# Antibody variants against a bacterial IraD/Gp25-like protein

The starting design is an antibody Fv that sits across helices, a strand and the C-terminal tail of a bacterial IraD/Gp25-like domain-containing protein. All structures and effects on binding described here are computed estimates, and none has been tested by experiment.

Target: MVAEDESIRQAILLLISTVPGERVMRPSYGCLLHRLIFSPNDDTTAGLAIHYVRQALERWEPRIDILKIDAGRNETDPGRLDVSLAYRVRATLRTDELIIPVRLTDEVPA

Starting design: VH: QVQLQESGPGLVKPSQTLSLTCSFSGFSLSTPGLAVGWIRQPSGKGLEWLAHISWRGNEFYNPSLKSRLTISKDTSKNQVSLKITSVTAADTAVYFCARRVIIIQTFDSWGQGTLVTVSS VL: DIQMTQSTSSLSASVGDRVTITCRASQSISSLLNWYQQKPGKAVKLLIYWALILHSGVPSRFSGSGSGTDYTLTISSLQQEDFATYFCQQTRRAPFTFGQGTKLEIK

This is the structural model for those sequences.
């Protein structure tokens, strides 16, 4: 029933979590979120996260329409930036949402 | 190719200090966002995180063991070391070092492990 | 400390089977959950992080699901190389605790 939707969700998550250069066969594949390590967890960093996620999806995931990308500091963990993505699968017209928890600091929450 | 390899004494007597070294290649601890840590596994049991040290030199320890653990790095040699003081038979385990990728919060590459036995 | 429980310590299965391994956290870990594969004498392999994301190079027959306190690793069609021990790990708070492991054995 939703095998294509699940395959696309997995592809999105892999893309966003891949650092460009990690894949020998596709060295430009990935997302630049890793550039945000040590950035202040503020609105500028959130805007960059939105930009990098959109850029990666537009280049590498043609099977979706991006509905919304938002980002904000996690309410209880100031070193965590939560990137939310809403999208529609073009082939099925179904929508889905993802939360991507990005760690910006080397500190370990206790 | 990211590779990590543990070396250690094999056999340690009770009350002595256990010293372990992780040698790695394919990355550097000068690279922002990386860390190297230690995880152990007693025979037939689960995995226990011990410590890790970040590229910045910040050290993080399992609170239950913190008083006995010291982690350190030598970035120029691509090495990370762990010392465990006052060992007992409970410290007998396979010891793994592993690379931690901080932004995704994983141990994404592990060594094969080295067995340390604490026996009189 | 957050306790991670894998209620099944051992599973028997045949090649081609669909296998599900579960993991429960003692408190919410907000999908900060990793799955690892361990074979004797081999380096431990990361399979899945953030509960859902396949690590690079992991076959697509592996998938993760769950949220809050309840998480699942699924192998859709078991292969001979998949006989191993599987551990979950939370990375929400130190100490980063592991489940006890689920050993997947050939039937």

Numbering is sequential along each chain. Antibody residues are marked heavy or light, and unmarked residues belong to the target. CDR-H3 pairs backbone to backbone with the strand at R103, while CDR-L2 covers the helix bearing L13 and S17. CDR-H2 and CDR-L3 hold the tail from D106 to A110. Each candidate is made from and compared with the template, the best design so far.

## Heavy G to E at position 33; light S to E at 30 and R to H at 92

Heavy G33 grazes I37 and light S30 grazes R80, while light R92 puts its positive charge near that same arginine. The candidate comes out far ahead in the prediction and becomes the template.

Light E30 forms a salt bridge with R80, whereas light H92 and heavy E33 make only glancing contacts. Replacing repulsion with attraction at R80 probably helps, although no edit is isolated.

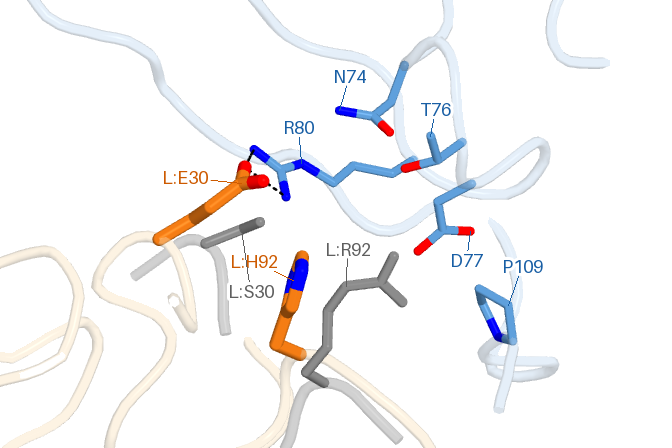
Light S to E at 30 and R to H at 92 near R80, with old side chains gray, new ones orange and target residues blue. In every panel, a dashed line is a polar contact in that particular model; the text follows the consensus of the predictions, so the two can differ.

## Heavy I to W at position 103 and Q to W at 105; light E to Y at 30

In CDR-H3, heavy I103 rests against L33 and V102, and heavy Q105 hydrogen-bonds to R103. Light E30 pairs with R80. In the prediction, this combination comes out far behind.

Heavy W103 reaches S17, L33 and H34, and heavy W105 meets R80 and R103, but light Y30 only brushes R80. The lost salt bridge is one likely cost.

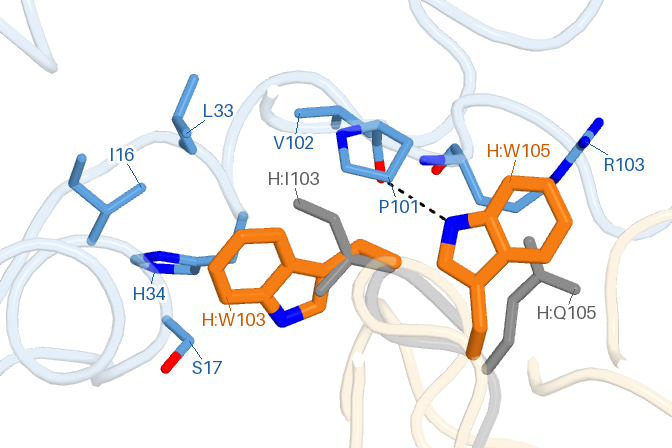
Heavy I to W at 103 and Q to W at 105, with L33, H34 and R103.

## Heavy I to W at position 103 and Q to W at 105; light E to D at 30

The same template contacts, with L33, V102, R103 and R80, are involved. This candidate comes out behind in the prediction.

Light D30 keeps the salt bridge. As the only difference from the preceding candidate, it suggests that an acid here limits the damage. The remaining deficit may reflect the bulky tryptophans or the shorter reach of aspartate.

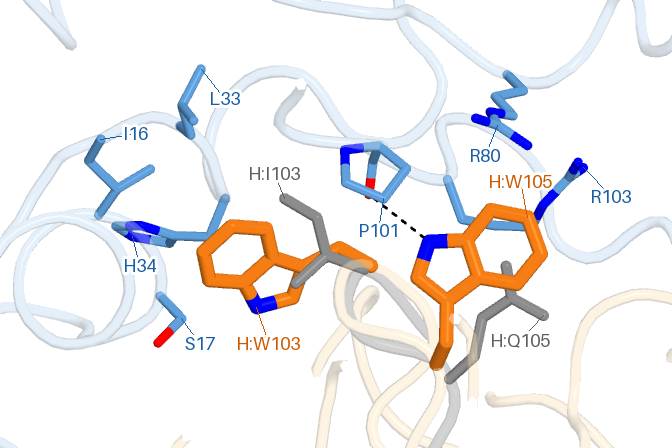
Heavy I to W at 103 and Q to W at 105, with H34, R80 and R103.

## Heavy I to F at position 103; light I to P at 53

Heavy I103 touches L33 and V102, and light I53, in CDR-L2, lies on L13 and L14. The pair comes out ahead in the prediction, and both edits are carried forward.

Heavy F103 adds H34 and retains the backbone bond to R103, while light P53 keeps both leucines. An aromatic ring plausibly fills this largely nonpolar site better, though proline may contribute by stiffening its loop.

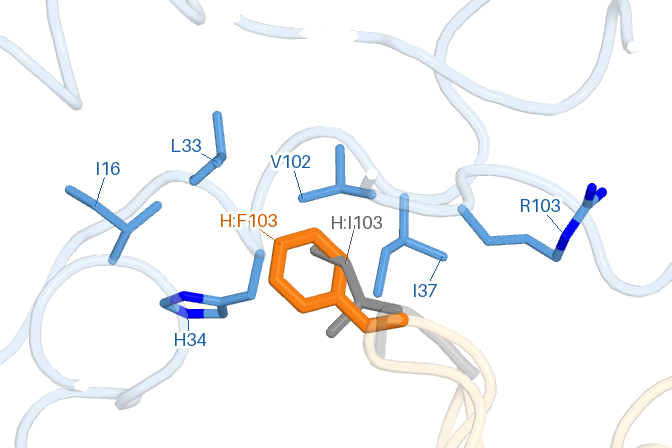
Heavy I to F at 103 among L33, H34 and V102.

## Heavy N to R at position 58 and F to D at 103; light L to I at 32

Heavy N58 hydrogen-bonds to D106, heavy F103 sits among L33, H34 and V102, and light L32 touches R80 and P101. The prediction leaves this candidate far behind.

Its placement is too uncertain to assign contacts. Putting a charge into the nonpolar site of heavy F103 is a plausible cause.

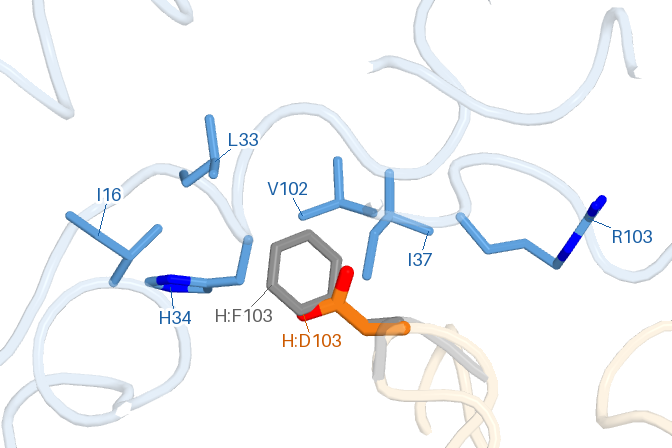
Heavy F to D at 103, overlaid on the template's pose near L33, H34 and V102.

## Heavy N to H at position 58; light Y to S at 49 and W to L at 50

Heavy N58 bonds to D106 and the framework residue light Y49 to S17. Light W50 spans L13, S17 and I100 through V102. Together the edits come out far behind in the prediction.

Heavy H58 preserves its bond, but light S49 has no stable contact and light L50 only skims L13. The CDR-H3 backbone bond to R103 also disappears, suggesting that the two aromatics support the neighboring interface.

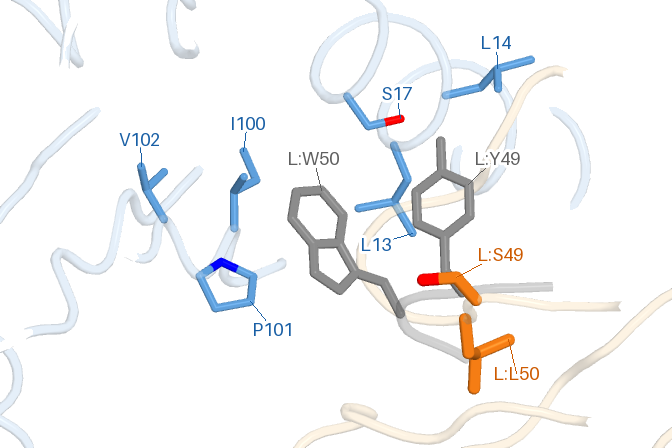
Light Y to S at 49 and W to L at 50, with L13, S17 and P101.

## Heavy N to S at position 58 and F to E at 103; light P to F at 53

Heavy N58 engages D106, heavy F103 occupies the site beside L33, and light P53 covers L13 and L14. The result falls far behind in the prediction.

No reliable arrangement of the complex emerges. This again accompanies an acid at heavy 103, which points to a penalty for burying charge without clearing the other edits.

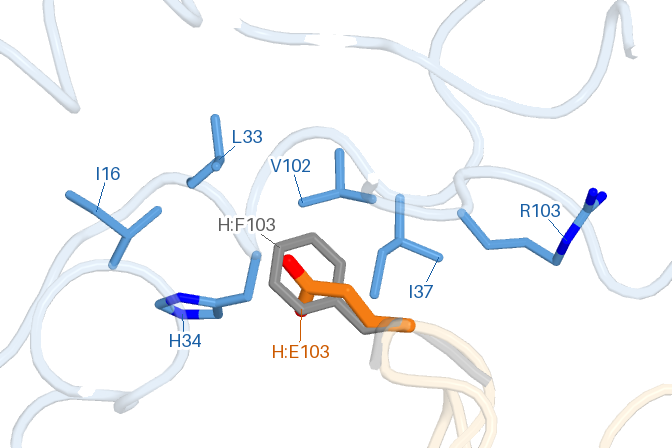
Heavy F to E at 103, overlaid on the template's pose near L33, H34 and V102.

## Heavy F to L at position 60, F to Q at 103 and Q to W at 105

Heavy F60 lies along D106 to V108, heavy F103 meets L33, H34 and V102, and heavy Q105 bonds to P101 and R103. The candidate comes out behind in the prediction.

Heavy L60 loses hold of the tail, heavy Q103 contacts only R103, and heavy W105 exchanges hydrogen bonds for packing on R103, D106 and V108. The lost aromatic contacts probably outweigh that packing.

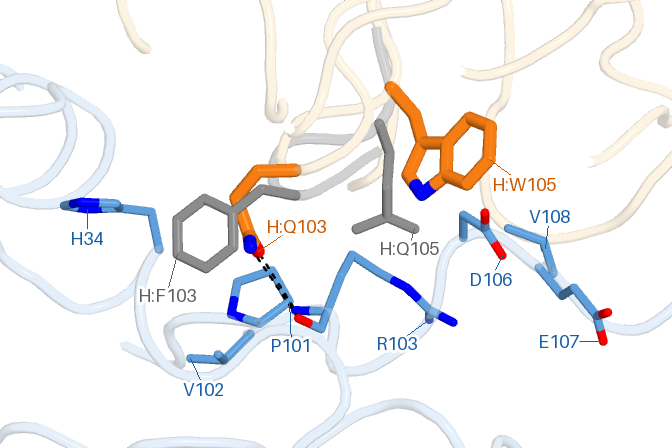
Heavy F to Q at 103 and Q to W at 105, with H34, R103 and D106.

## Heavy P to S at position 32; light L to F at 52 and P to V at 53

Heavy P32, in CDR-H1, leans on F38. Light L52 touches L13, and light P53 touches L13 and L14. The prediction places these edits behind the template.

Both light positions keep their partners, but heavy S32 releases F38, light W50 loses L13, and heavy Q105 loses its bond to R103. The larger light F52 may be displacing its neighbors.

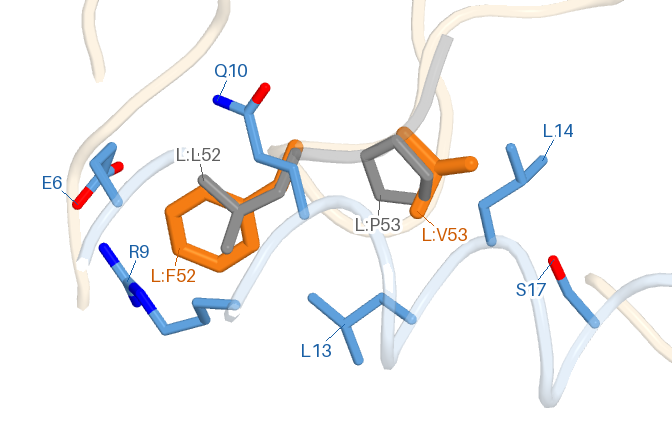
Light L to F at 52 and P to V at 53 beside L13 and L14.

## Heavy I to V at position 102 and F to Y at 103

Heavy I102 contacts R103 and D106, next to heavy F103 on L33, H34 and V102. The candidate comes out about level in the prediction, so the template stays.

Heavy V102 retains only D106. Heavy Y103 keeps H34 and trades L33 and V102 for S17 and V19, with a hydrogen bond to the S17 backbone. Gains and losses appear to cancel.

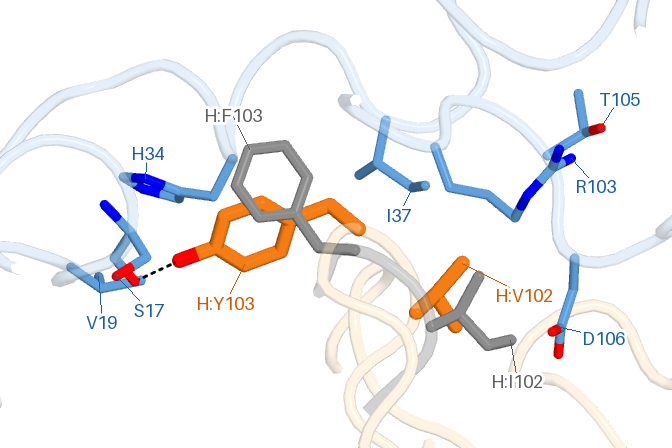
Heavy I to V at 102 and F to Y at 103, with S17, H34 and D106.

## Heavy P to A at position 32; light P to V at 53

The heavy proline touches F38, and the light proline L13 and L14. Replacing both leaves the prediction essentially unchanged, and neither edit is kept.

Heavy A32 gives up F38, while light V53 holds both leucines. Neither proline seems essential, so the earlier deficit with light V53 more likely arises from light F52 or heavy S32.

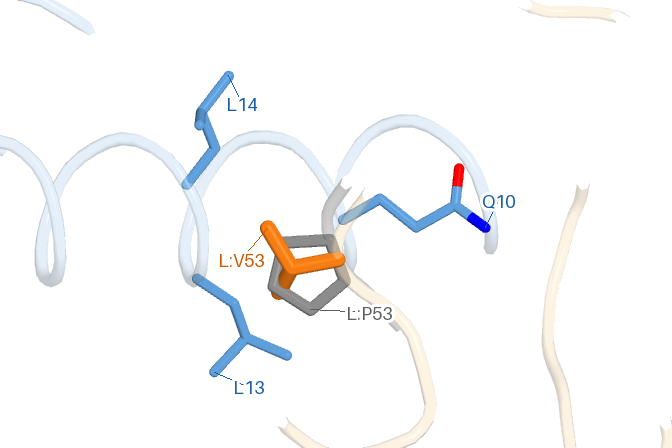
Light P to V at 53 near Q10, L13 and L14.

## Light W to Y at position 50 and L to N at 52

Light W50 bridges the L13 helix and the P101 strand, and light L52 rests on L13. This pair comes out far behind in the prediction.

Light N52 still reaches L13, but light Y50 touches only P101, bonding to its backbone, and heavy Q105 loses its hydrogen bonds. As with leucine, a smaller side chain at light 50 seems unable to span helix and strand.

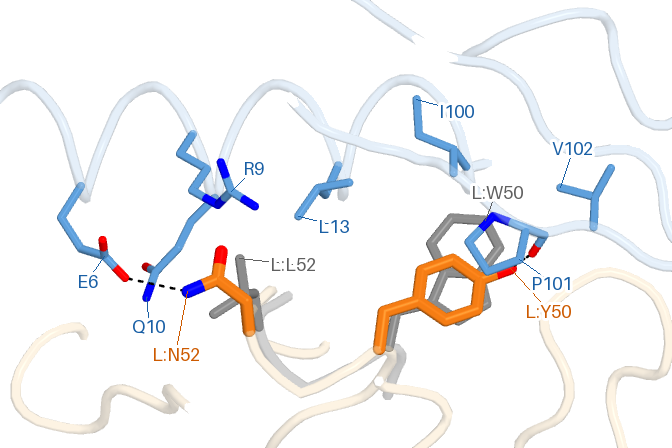
Light W to Y at 50 and L to N at 52, with L13, I100 and P101.

## Heavy F to I at position 103; light R to V at 93

Heavy F103 contacts L33, H34 and V102. Light R93, in CDR-L3, bonds to T76 and lies against P109 and A110. In the prediction the candidate comes out behind.

Heavy I103 keeps its backbone bond but packs against H34 alone, and light V93 scarcely reaches the tail. Either shortened side chain could account for the decline.

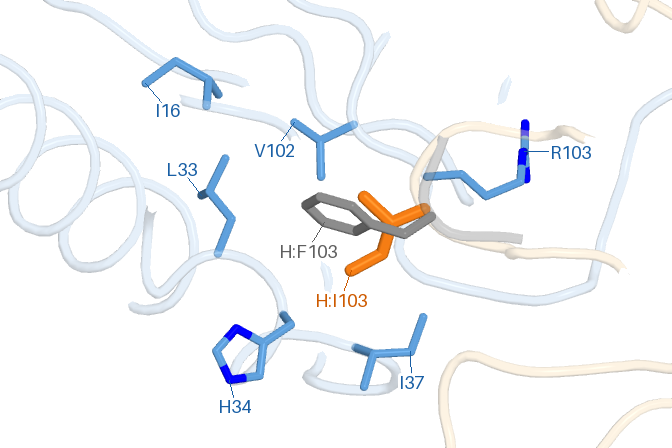
Heavy F to I at 103 among L33, H34 and V102.

## Heavy S to K at position 54 and F to H at 60

In CDR-H2, heavy S54 bonds to D106 and heavy F60 covers D106 to V108. The edits come out roughly even with the template in the prediction and are not retained.

Heavy K54 touches F38 and D106, while heavy H60 loses V108. D106 exchanges its bonds to heavy positions 54 and 58 for heavy H52 and heavy R100, which may compensate.

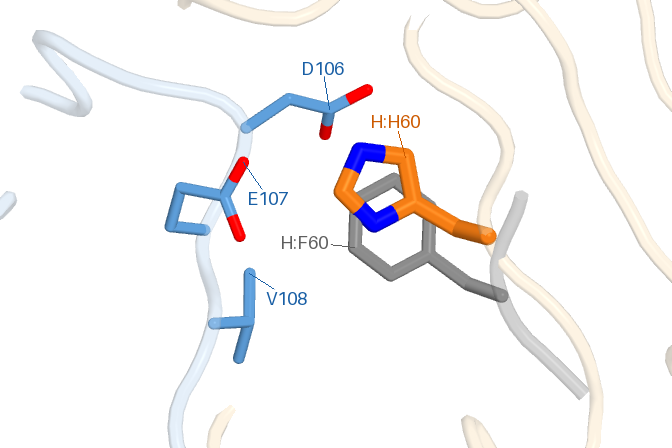
Heavy F to H at 60 beside D106, E107 and V108.

## Heavy N to K at position 58 and F to Q at 60

Heavy N58 bonds to D106, and heavy F60 presents a nonpolar ring to D106, E107 and V108. This candidate comes out ahead in the prediction and becomes the template.

Heavy K58 forms a salt bridge with E107, and heavy Q60 hydrogen-bonds to the V108 backbone. Charged and polar partners probably suit this acidic stretch, although the two contributions cannot be separated.

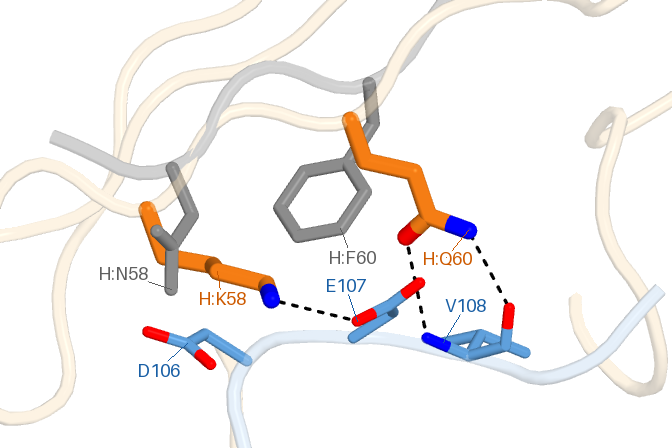
Heavy N to K at 58 and F to Q at 60 beside D106, E107 and V108.

## Heavy P to V at position 32; light A to I at 94

Heavy P32 touches F38, and light A94 shares a backbone hydrogen bond with P109. The prediction shows no clear difference, and the template stands.

Both interactions persist, and light I94 adds contact with V108 and A110. The contacts do not explain why this extra packing brings no gain.

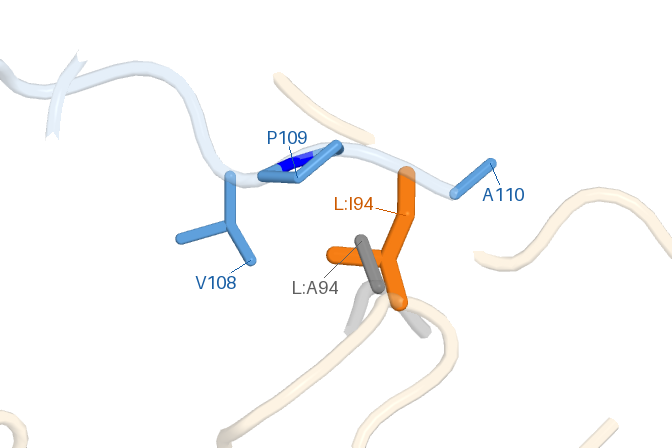
Light A to I at 94 along V108, P109 and A110.

## Heavy F to Y at position 103; light L to I at 32

Heavy F103 meets L33, H34 and V102, while light L32, in CDR-L1, meets R80 and P101. The candidate comes out about level in the prediction and is not adopted.

Heavy Y103 again keeps H34 and bonds to the S17 backbone, and light I32 retains only P101. Tyrosine thus appears a workable alternative to phenylalanine.

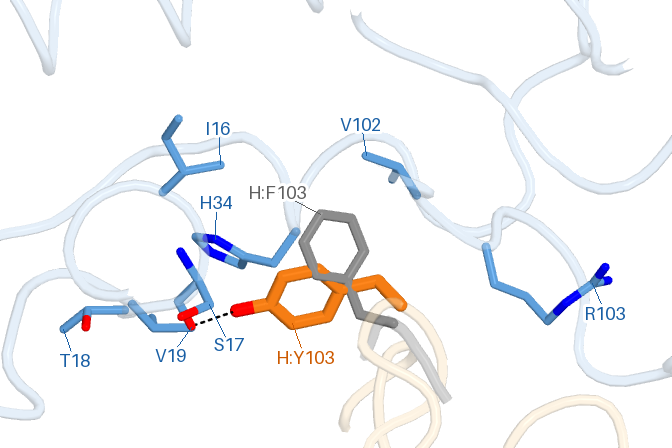
Heavy F to Y at 103, with S17, H34 and V102.

## The retained edits and what the predictions favor

The best design combines heavy E33, K58, Q60 and F103 with light E30, P53 and H92. It comes out far ahead of the start in the prediction, with a confidently modeled interface.

Final design: VH: QVQLQESGPGLVKPSQTLSLTCSFSGFSLSTPELAVGWIRQPSGKGLEWLAHISWRGKEQYNPSLKSRLTISKDTSKNQVSLKITSVTAADTAVYFCARRVIFIQTFDSWGQGTLVTVSS VL: DIQMTQSTSSLSASVGDRVTITCRASQSIESLLNWYQQKPGKAVKLLIYWALPLHSGVPSRFSGSGSGTDYTLTISSLQQEDFATYFCQQTHRAPFTFGQGTKLEIK

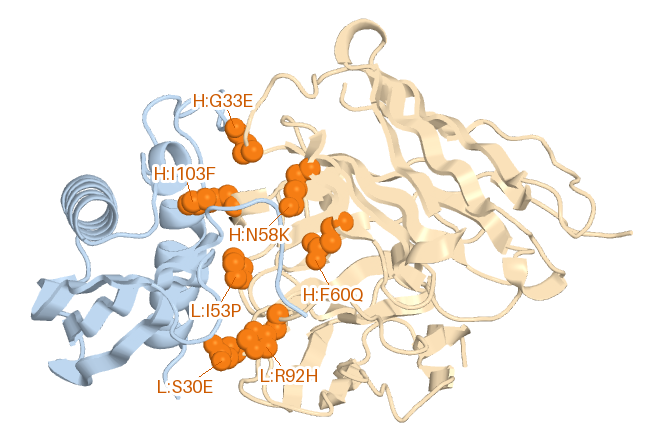
The final complex, with the target pale blue, the antibody pale orange and side chains that differ from the start as orange spheres.

Because the edits come in groups, preferences at single positions remain inferences. The predictions favor an aromatic center, with light W50 spanning helix and strand, light Y49 on S17, and F or Y at heavy 103 against H34, its backbone paired with R103.

Around that center they favor complementary polar groups. R80 suits an acid at light 30 and the removal of arginine from light 92. The acidic tail suits heavy K58 together with heavy Q60, while heavy Q105 and light R93 supply hydrogen bonds to R103 and T76. Heavy 32, light 53 and light 94 tolerate some modest nonpolar replacements. The changes to avoid, by these predictions, are an acid at heavy 103, paired tryptophans at heavy 103 and 105, a smaller residue at light 50, and loss of the salt bridge to R80.